# Shaping a minibinder against a Bacillota nucleotidyltransferase domain

The starting design is a 66-residue, three-helix minibinder modelled against a nucleotidyltransferase domain-containing protein from Bacillota. All structures and binding outcomes here are computed rather than measured.

Target sequence: MRDLSQIKEKIGHLQTFFHQQRQVMTVYIFGSFGTSEQSPLSDIDLAVLFDSNLSLLDELRFAAEVSSVLGRDDVDVINLNKAPVYIQHRAIYSGSRIYEKTPEKTQDFIENVLEEYHDYEFIYRKFQDDCRLGLMEEYLDG

Starting binder: MKDLDLLRRYAFRIVRRLANSDSRPLFRFRLEQVIQALEESTDPPERELLKEVLAEMKRAEAERRR

The predicted pose of the binder on its target:
Amino acid sequence: MRDLSQIKEKIGHLQTFFHQQRQVMTVYIFGSFGTSEQSPLSDIDLAVLFDSNLSLLDELRFAAEVSSVLGRDDVDVINLNKAPVYIQHRAIYSGSRIYEKTPEKTQDFIENVLEEYHDYEFIYRKFQDDCRLGLMEEYLDG
Amino acid sequence: MKDLDLLRRYAFRIVRRLANSDSRPLFRFRLEQVIQALEESTDPPERELLKEVLAEMKRAEAERRR
């Protein structure tokens, strides 16, 4: 069970902010924050489903606004529309949903993720780890 | 404080935390996002910011691995 007590009084403010943002459909908090694995270096990781495509700069602006609402500078926002299916699945099943504008959009997203994740759950994890390691070694060593 | 400067400092903070964490899939996803955004961008101030973020990701990862 995720413990959100550190931001509990701010959750209502966040939900109001998300509701005012027309493009925000669903928000999960995931990662180590509020879990037994949380450390002082843990970010607050938010996975957000939008109804439109945002540029990376727009995502950063959104994240800065969330940080302002929370009064914290350790917030990261992951765009679920662009995230690989293993991150989408992590948000749904390891995360906690803290905002939902329309249940139908959330359900459609979850159903699509389940179909894609089921098809790839074994091979996808192994393949992505190998490709990720290779990409990082080639790009970051060069 | 100007809007672009704030975004740069925020992005640098997040990138350095991701590079130092065990969230390797999120770091890779973020790296791919930055590269794609740079390939698609035609706005000079935006391109400059994205190049700075990419350079910071490279530097933070190099420091972590050494």

The binder's first helix runs from target Leu60 and Arg61 toward the acidic Asp43, Asp73 and Asp76. Its second reaches target Leu56, Glu59, Ile78 and the loop from Lys82 to Pro84, while its third touches target Leu57 and the C-terminal region. Each mutant is made from the incumbent, the best design so far, and compared with it.

## 1. Leu7Ile

Where does Leu7Ile land in predicted binding? Above the starting design, so it becomes the incumbent. Both side chains rest against target Leu60 and Arg61, but the pose shifts: binder Tyr10 gains contact with target Leu60, while binder Arg30 loses its salt bridge to target Glu59. Isoleucine's branching may seat the first helix better.

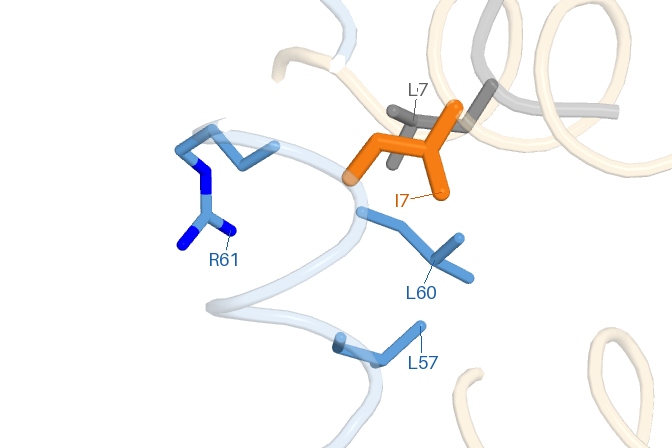
Leu7Ile beside target Leu57, Leu60 and Arg61, with the old side chain gray, the new one orange and target residues blue. Throughout, dashed lines are the polar contacts of just the one model drawn; only those that persist from model to model count as bonds in the text.

## 2. Tyr10Asn

Does Tyr10Asn weaken the predicted interaction? Yes, and the incumbent stays. Tyrosine lies against target Leu60, Ala63 and Ala64 and hydrogen-bonds to the backbone of Val75. Asparagine only grazes the surface, probably too short to do either job.

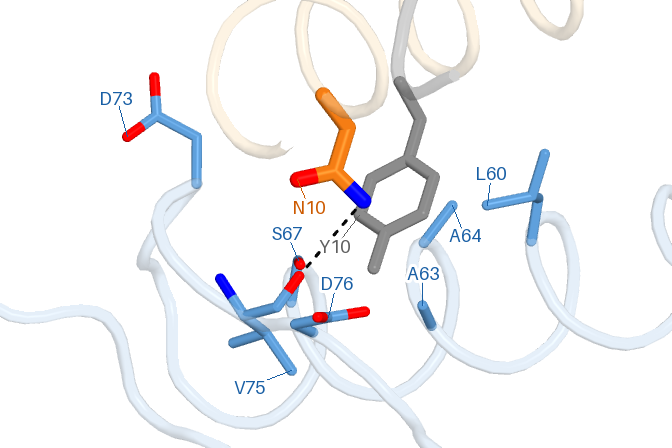
Tyr10Asn near target Leu60, Ala63, Ala64 and Val75.

## 3. Asp3Ser + Ile7Lys + Glu46Gln

Is Asp3Ser + Ile7Lys + Glu46Gln a predicted improvement or a regression? A large regression, with no reliable pose. Lysine puts a positive charge where isoleucine met target Leu60 and Arg61. That is a plausible cause, though the other edits, near target Arg61 and Leu57, may contribute.

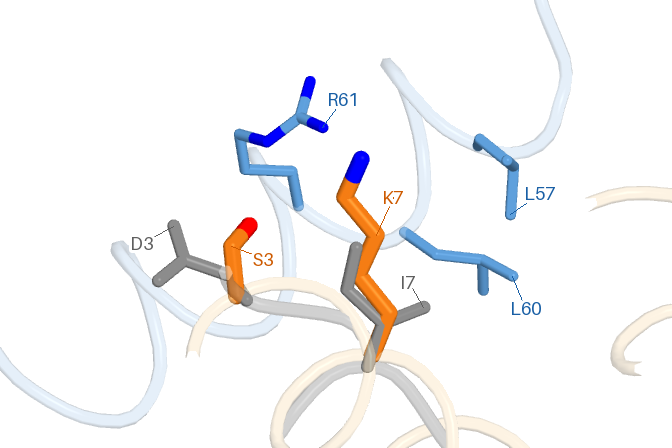
Ile7Lys and Asp3Ser, laid onto the incumbent's pose, near target Leu57, Leu60 and Arg61.

## 4. Met1His + Phe29Ala + Arg30Met + Gln33Glu

How would Met1His + Phe29Ala + Arg30Met + Gln33Glu change modelled engagement? It stays about level, so the incumbent holds. Binder positions 1, 29 and 30 lose steady contact. In a shifted pose, however, binder Glu33 pairs with target Lys82 and binder Arg17 with target Asp76. These salt bridges may offset the losses.

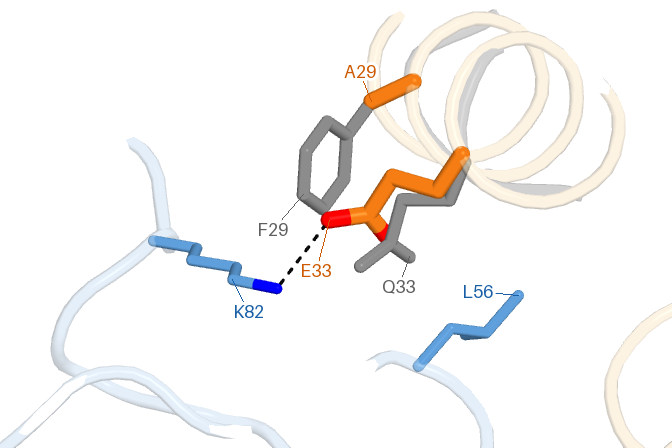
Gln33Glu and Phe29Ala near target Leu56 and Lys82, with the old binder laid onto the new pose.

## 5. Phe29Tyr

Could Phe29Tyr boost predicted affinity? No, it likely reduces it. Both rings sit against target Lys82, Ala83 and Pro84, so the contacts leave the drop unexplained. The added hydroxyl may be costly to bury.

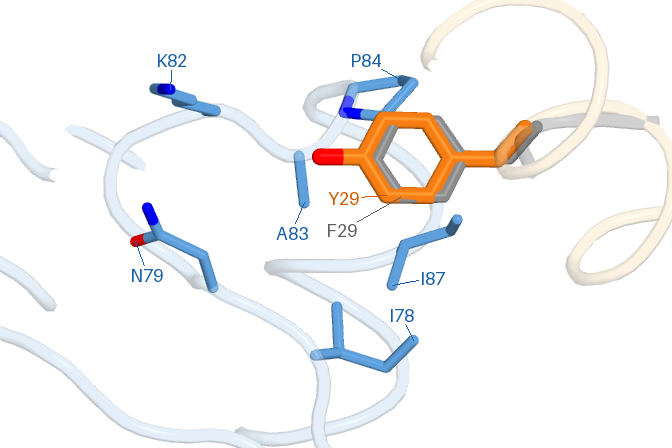
Phe29Tyr near target Lys82, Ala83 and Pro84, with the old binder laid onto the new pose.

## 6. Met1His + Phe29Glu + Arg30Leu + Val34Ser

Where does Met1His + Phe29Glu + Arg30Leu + Val34Ser land in predicted binding? Below the incumbent. The pose shifts, binder His1 and Glu29 find no steady partner, and Leu30 gives up arginine's bonds to target Asp76 and Val77. Binder Ser34 settles against target Leu56, but unlike in mutant 4, no new salt bridge appears to compensate.

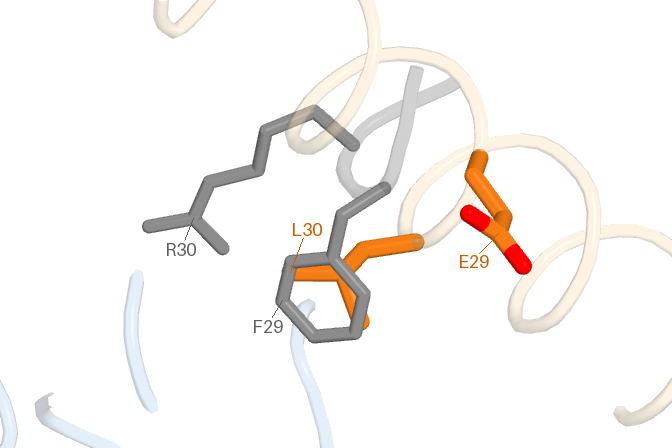
Phe29Glu and Arg30Leu, with the old binder laid onto the new pose and no target residue close enough to draw.

## 7. Ile7Trp + Arg13Tyr + Phe29Val

Does Ile7Trp + Arg13Tyr + Phe29Val weaken the predicted interaction? Yes, severely, leaving no dependable pose. The edits add bulk by target Leu60, remove a positive charge beside Asp73 and shrink the side chain covering Pro84. Any of these could be responsible.

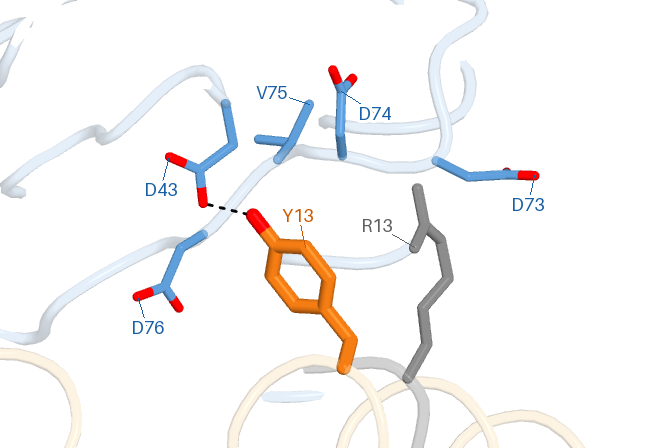
Arg13Tyr near target Asp43, Asp73, Asp74 and Asp76.

## 8. Arg17Trp

Is Arg17Trp a predicted improvement or a regression? A regression. Arginine, on the first helix, forms a salt bridge with target Asp43 and a hydrogen bond to the backbone of Leu41. Tryptophan touches target Leu41 and Asp74 but makes neither bond, suggesting that this acidic patch values charge over bulk.

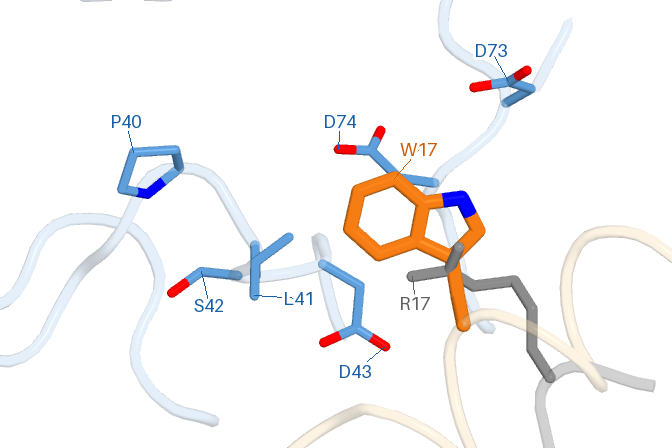
Arg17Trp near target Leu41, Asp43 and Asp74.

## 9. Leu26Tyr

How would Leu26Tyr change modelled engagement? It weakens it greatly, and no trustworthy pose emerges. Leucine, early in the second helix, nestles against target Ile78 and Ile87. A long, rigid ring may simply not fit there.

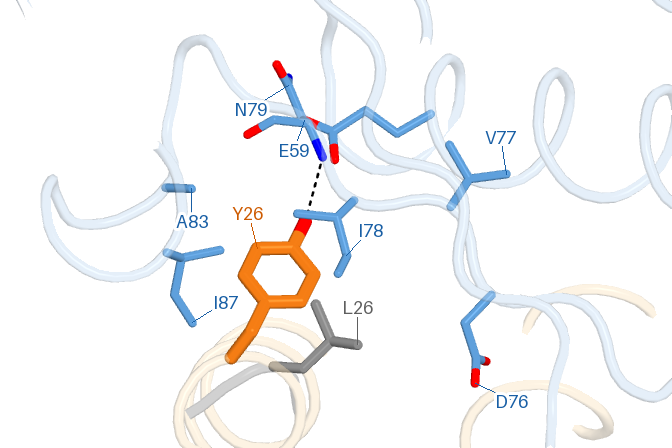
Leu26Tyr near target Asp76, Ile78 and Ile87.

## 10. Ala37Lys

Could Ala37Lys boost predicted affinity? No, it likely cuts it sharply, and the binder finds no convincing placement. Alanine sits against target Leu56, where a long, charged side chain would probably crowd a nonpolar contact.

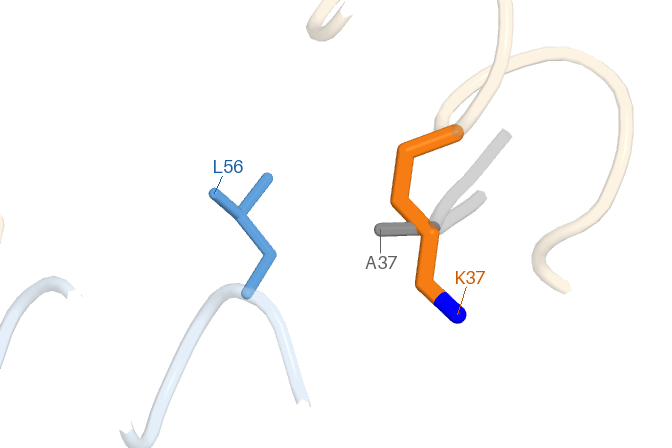
Ala37Lys beside target Leu56.

## 11. Arg30His

Where does Arg30His land in predicted binding? Above the incumbent, which it replaces. Arginine's salt bridge to target Asp76 and bond to the Val77 backbone give way to a ring that hydrogen-bonds to Asp76 and leans on Ile78. The pose shifts, bringing binder Leu18 onto target Asp76 and binder Phe29 onto target Ile78. The compact ring may let the binder settle closer to this strand.

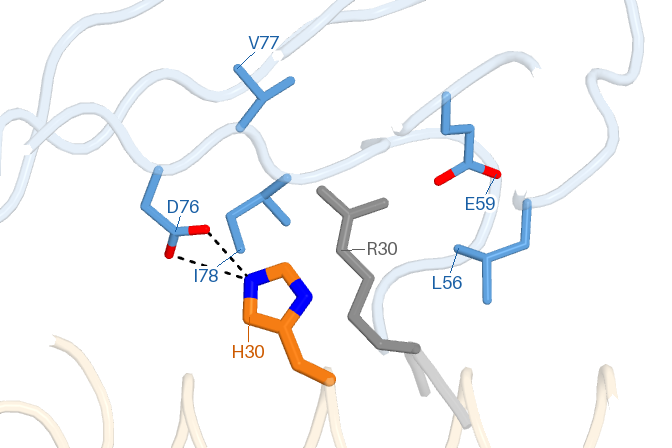
Arg30His near target Asp76, Val77 and Ile78.

## 12. Lys2Met + Ser21Ala + Leu26Gln + Gln33Glu

Does Lys2Met + Ser21Ala + Leu26Gln + Gln33Glu weaken the predicted interaction? No, it tightens, and all four edits carry forward. Binder Glu33 forms a salt bridge with target Lys82 and touches Leu56, despite the like charge of nearby Glu59. Binder Gln26 keeps target Ile78 but lets go of Phe30 and Ile87, while binder Met2 and Ala21 contribute little contact. The salt bridge may help, but no edit is isolated.

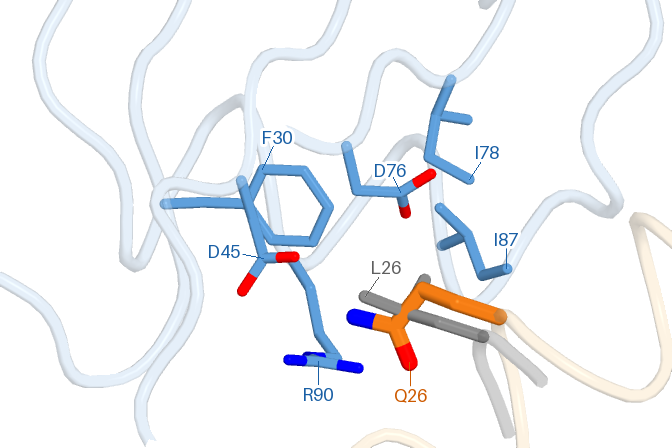
Leu26Gln near target Phe30, Ile78 and Ile87.

## 13. Tyr10Trp

Is Tyr10Trp a predicted improvement or a regression? A large regression. Tryptophan still covers target Leu60 and Ala63 and gains a hydrogen bond to Ser67, but loses the one to the Val75 backbone. Asparagine lost that bond too, suggesting that the site needs tyrosine's shape and precisely placed hydroxyl.

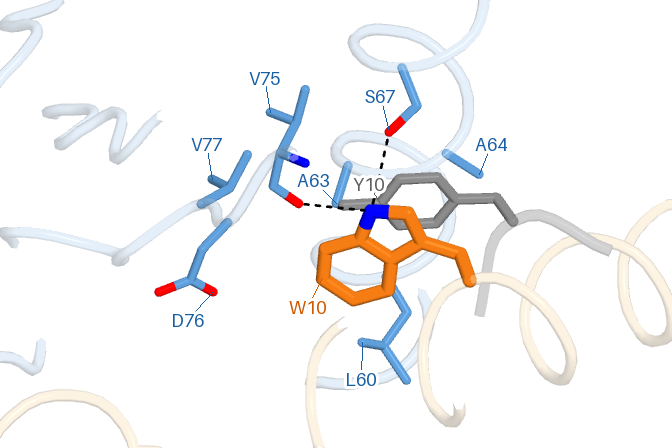
Tyr10Trp near target Leu60, Ala63, Ser67 and Val75.

## 14. Leu6Gly + Ala11Pro + Arg13Lys + Glu33Asp

How would Leu6Gly + Ala11Pro + Arg13Lys + Glu33Asp change modelled engagement? It weakens it greatly. Binder Gly6 hardly reaches target Ala64, and binder Lys13 lacks arginine's salt bridge to target Asp73. Binder Asp33 still pairs with target Lys82 but leaves Leu56. Glycine and proline may also destabilize the first helix, so blame cannot be assigned.

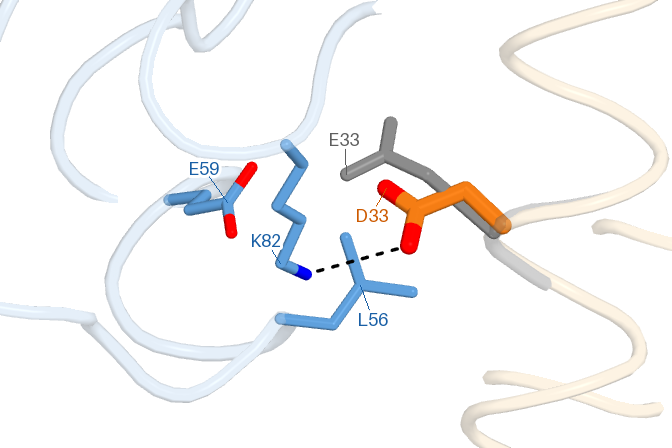
Glu33Asp near target Leu56, Glu59 and Lys82.

## 15. Arg13Thr + Ile14Ser + Glu33Leu

Could Arg13Thr + Ile14Ser + Glu33Leu boost predicted affinity? No, it likely reduces it. The salt bridges to target Asp73 and Lys82 both vanish, and serine gives up most of isoleucine's contact with target Val75 and Asp76. Removing the like charge beside target Glu59 apparently cannot repay these combined losses.

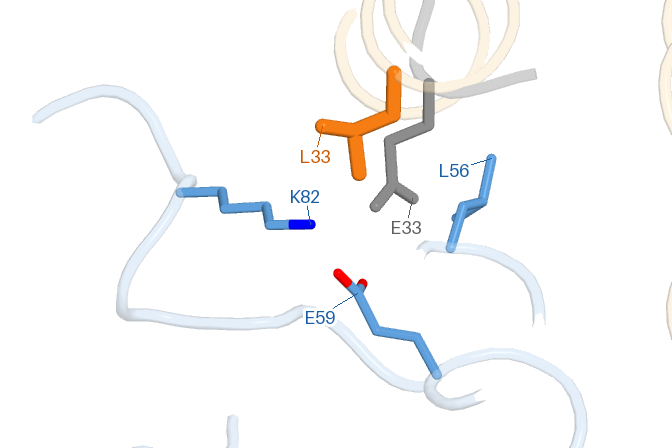
Glu33Leu near target Leu56, Glu59 and Lys82.

## 16. Ile14Val

Where does Ile14Val land in predicted binding? Below the incumbent. Isoleucine presses on target Val75 and Asp76, whereas valine, one carbon smaller, only brushes them. As with serine, reach seems to be what is missing.

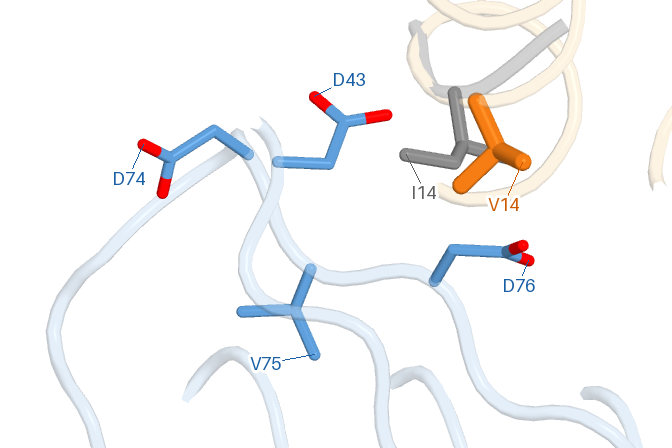
Ile14Val near target Asp74, Val75 and Asp76.

## 17. Asp3Ser + Leu50Phe + Arg66Gln

Does Asp3Ser + Leu50Phe + Arg66Gln weaken the predicted interaction? No, it tightens, and this mutant becomes the incumbent. On the third helix, Phe50 covers target Leu56 and Leu57, where leucine reached only Leu56. Binder Ser3 drops a salt bridge to target Arg61, which binder Met2 now touches, and Gln66 has no steady partner. Binder Ser23 also gains a hydrogen bond to target Asp43. Wider nonpolar coverage is a plausible explanation, though Phe50 is not tested alone.

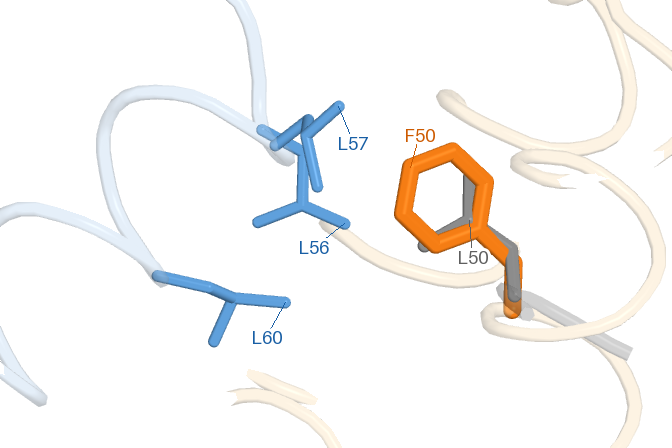
Leu50Phe near target Leu56, Leu57 and Leu60.

## 18. Phe29Ser

Is Phe29Ser a predicted improvement or a regression? A large regression, without a credible pose. The ring spans target Ile78, Lys82, Ala83 and Pro84, which serine is probably too small to cover. Mutant 4 tolerates alanine here, but with other edits and a different pose, so the need for the ring may depend on context.

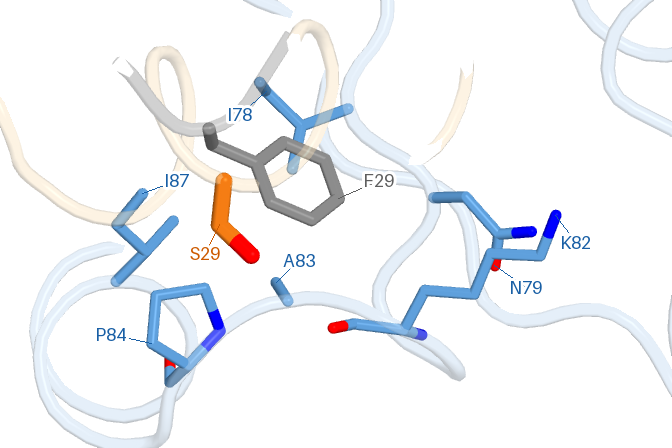
Phe29Ser, laid onto the incumbent's pose, near target Ile78, Lys82, Ala83 and Pro84.

## 19. Leu18Pro

How would Leu18Pro change modelled engagement? It weakens it greatly. Contact with target Asp76 disappears, the pose shifts, and binder Tyr10 moves its backbone hydrogen bond from target Val75 to Val77. Proline lacks the amide hydrogen that a helix relies on and probably distorts the first one.

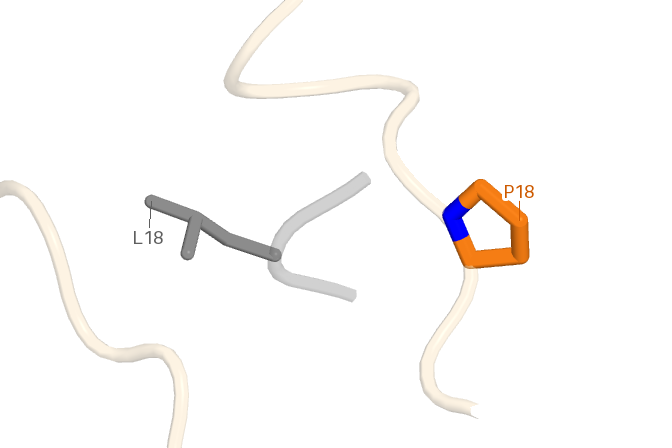
Leu18Pro, with the old binder laid onto the new pose and no target residue close enough to draw.

## What this target wants from a binder

The best design is mutant 17, which also inherits the edits of mutants 1, 11 and 12. It has a confidently modelled interface and is predicted to bind far better than the start.

Final binder: MMSLDLIRRYAFRIVRRLANADSRPQFRFHLEEVIQALEESTDPPERELFKEVLAEMKRAEAERRQ

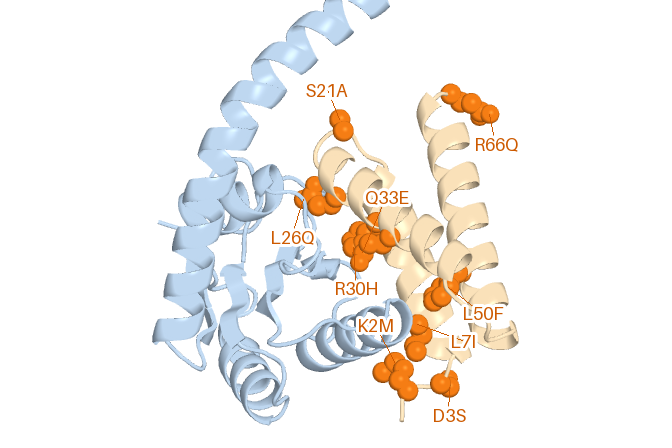
The final complex, with the target pale blue, the binder pale orange and side chains that differ from the start as orange spheres.

On the binder's first helix, the predictions favor isoleucine at 7 against target Leu60 and Arg61, tyrosine at 10 bonded to the target Val75 backbone, isoleucine's reach at 14, and arginine at 17 facing target Asp43. On the second, they favor phenylalanine at 29 over target Ile78 and Pro84, histidine at 30 bonded to target Asp76, and a small residue at 37 against target Leu56.

Support for binder Arg13, Gln26, Glu33 and Phe50 is less direct, since it comes from combined edits, and Glu33's salt bridge to target Lys82 does not persist in the final model.

The predictions disfavor proline in the first helix, tyrosine at binder positions 26 and 29, lysine at 37, and both smaller and larger replacements for Tyr10. Overall, they favor closely fitted nonpolar side chains on the target's leucine-rich helix and Ile78, with positive charges or hydrogen-bond donors facing its aspartates.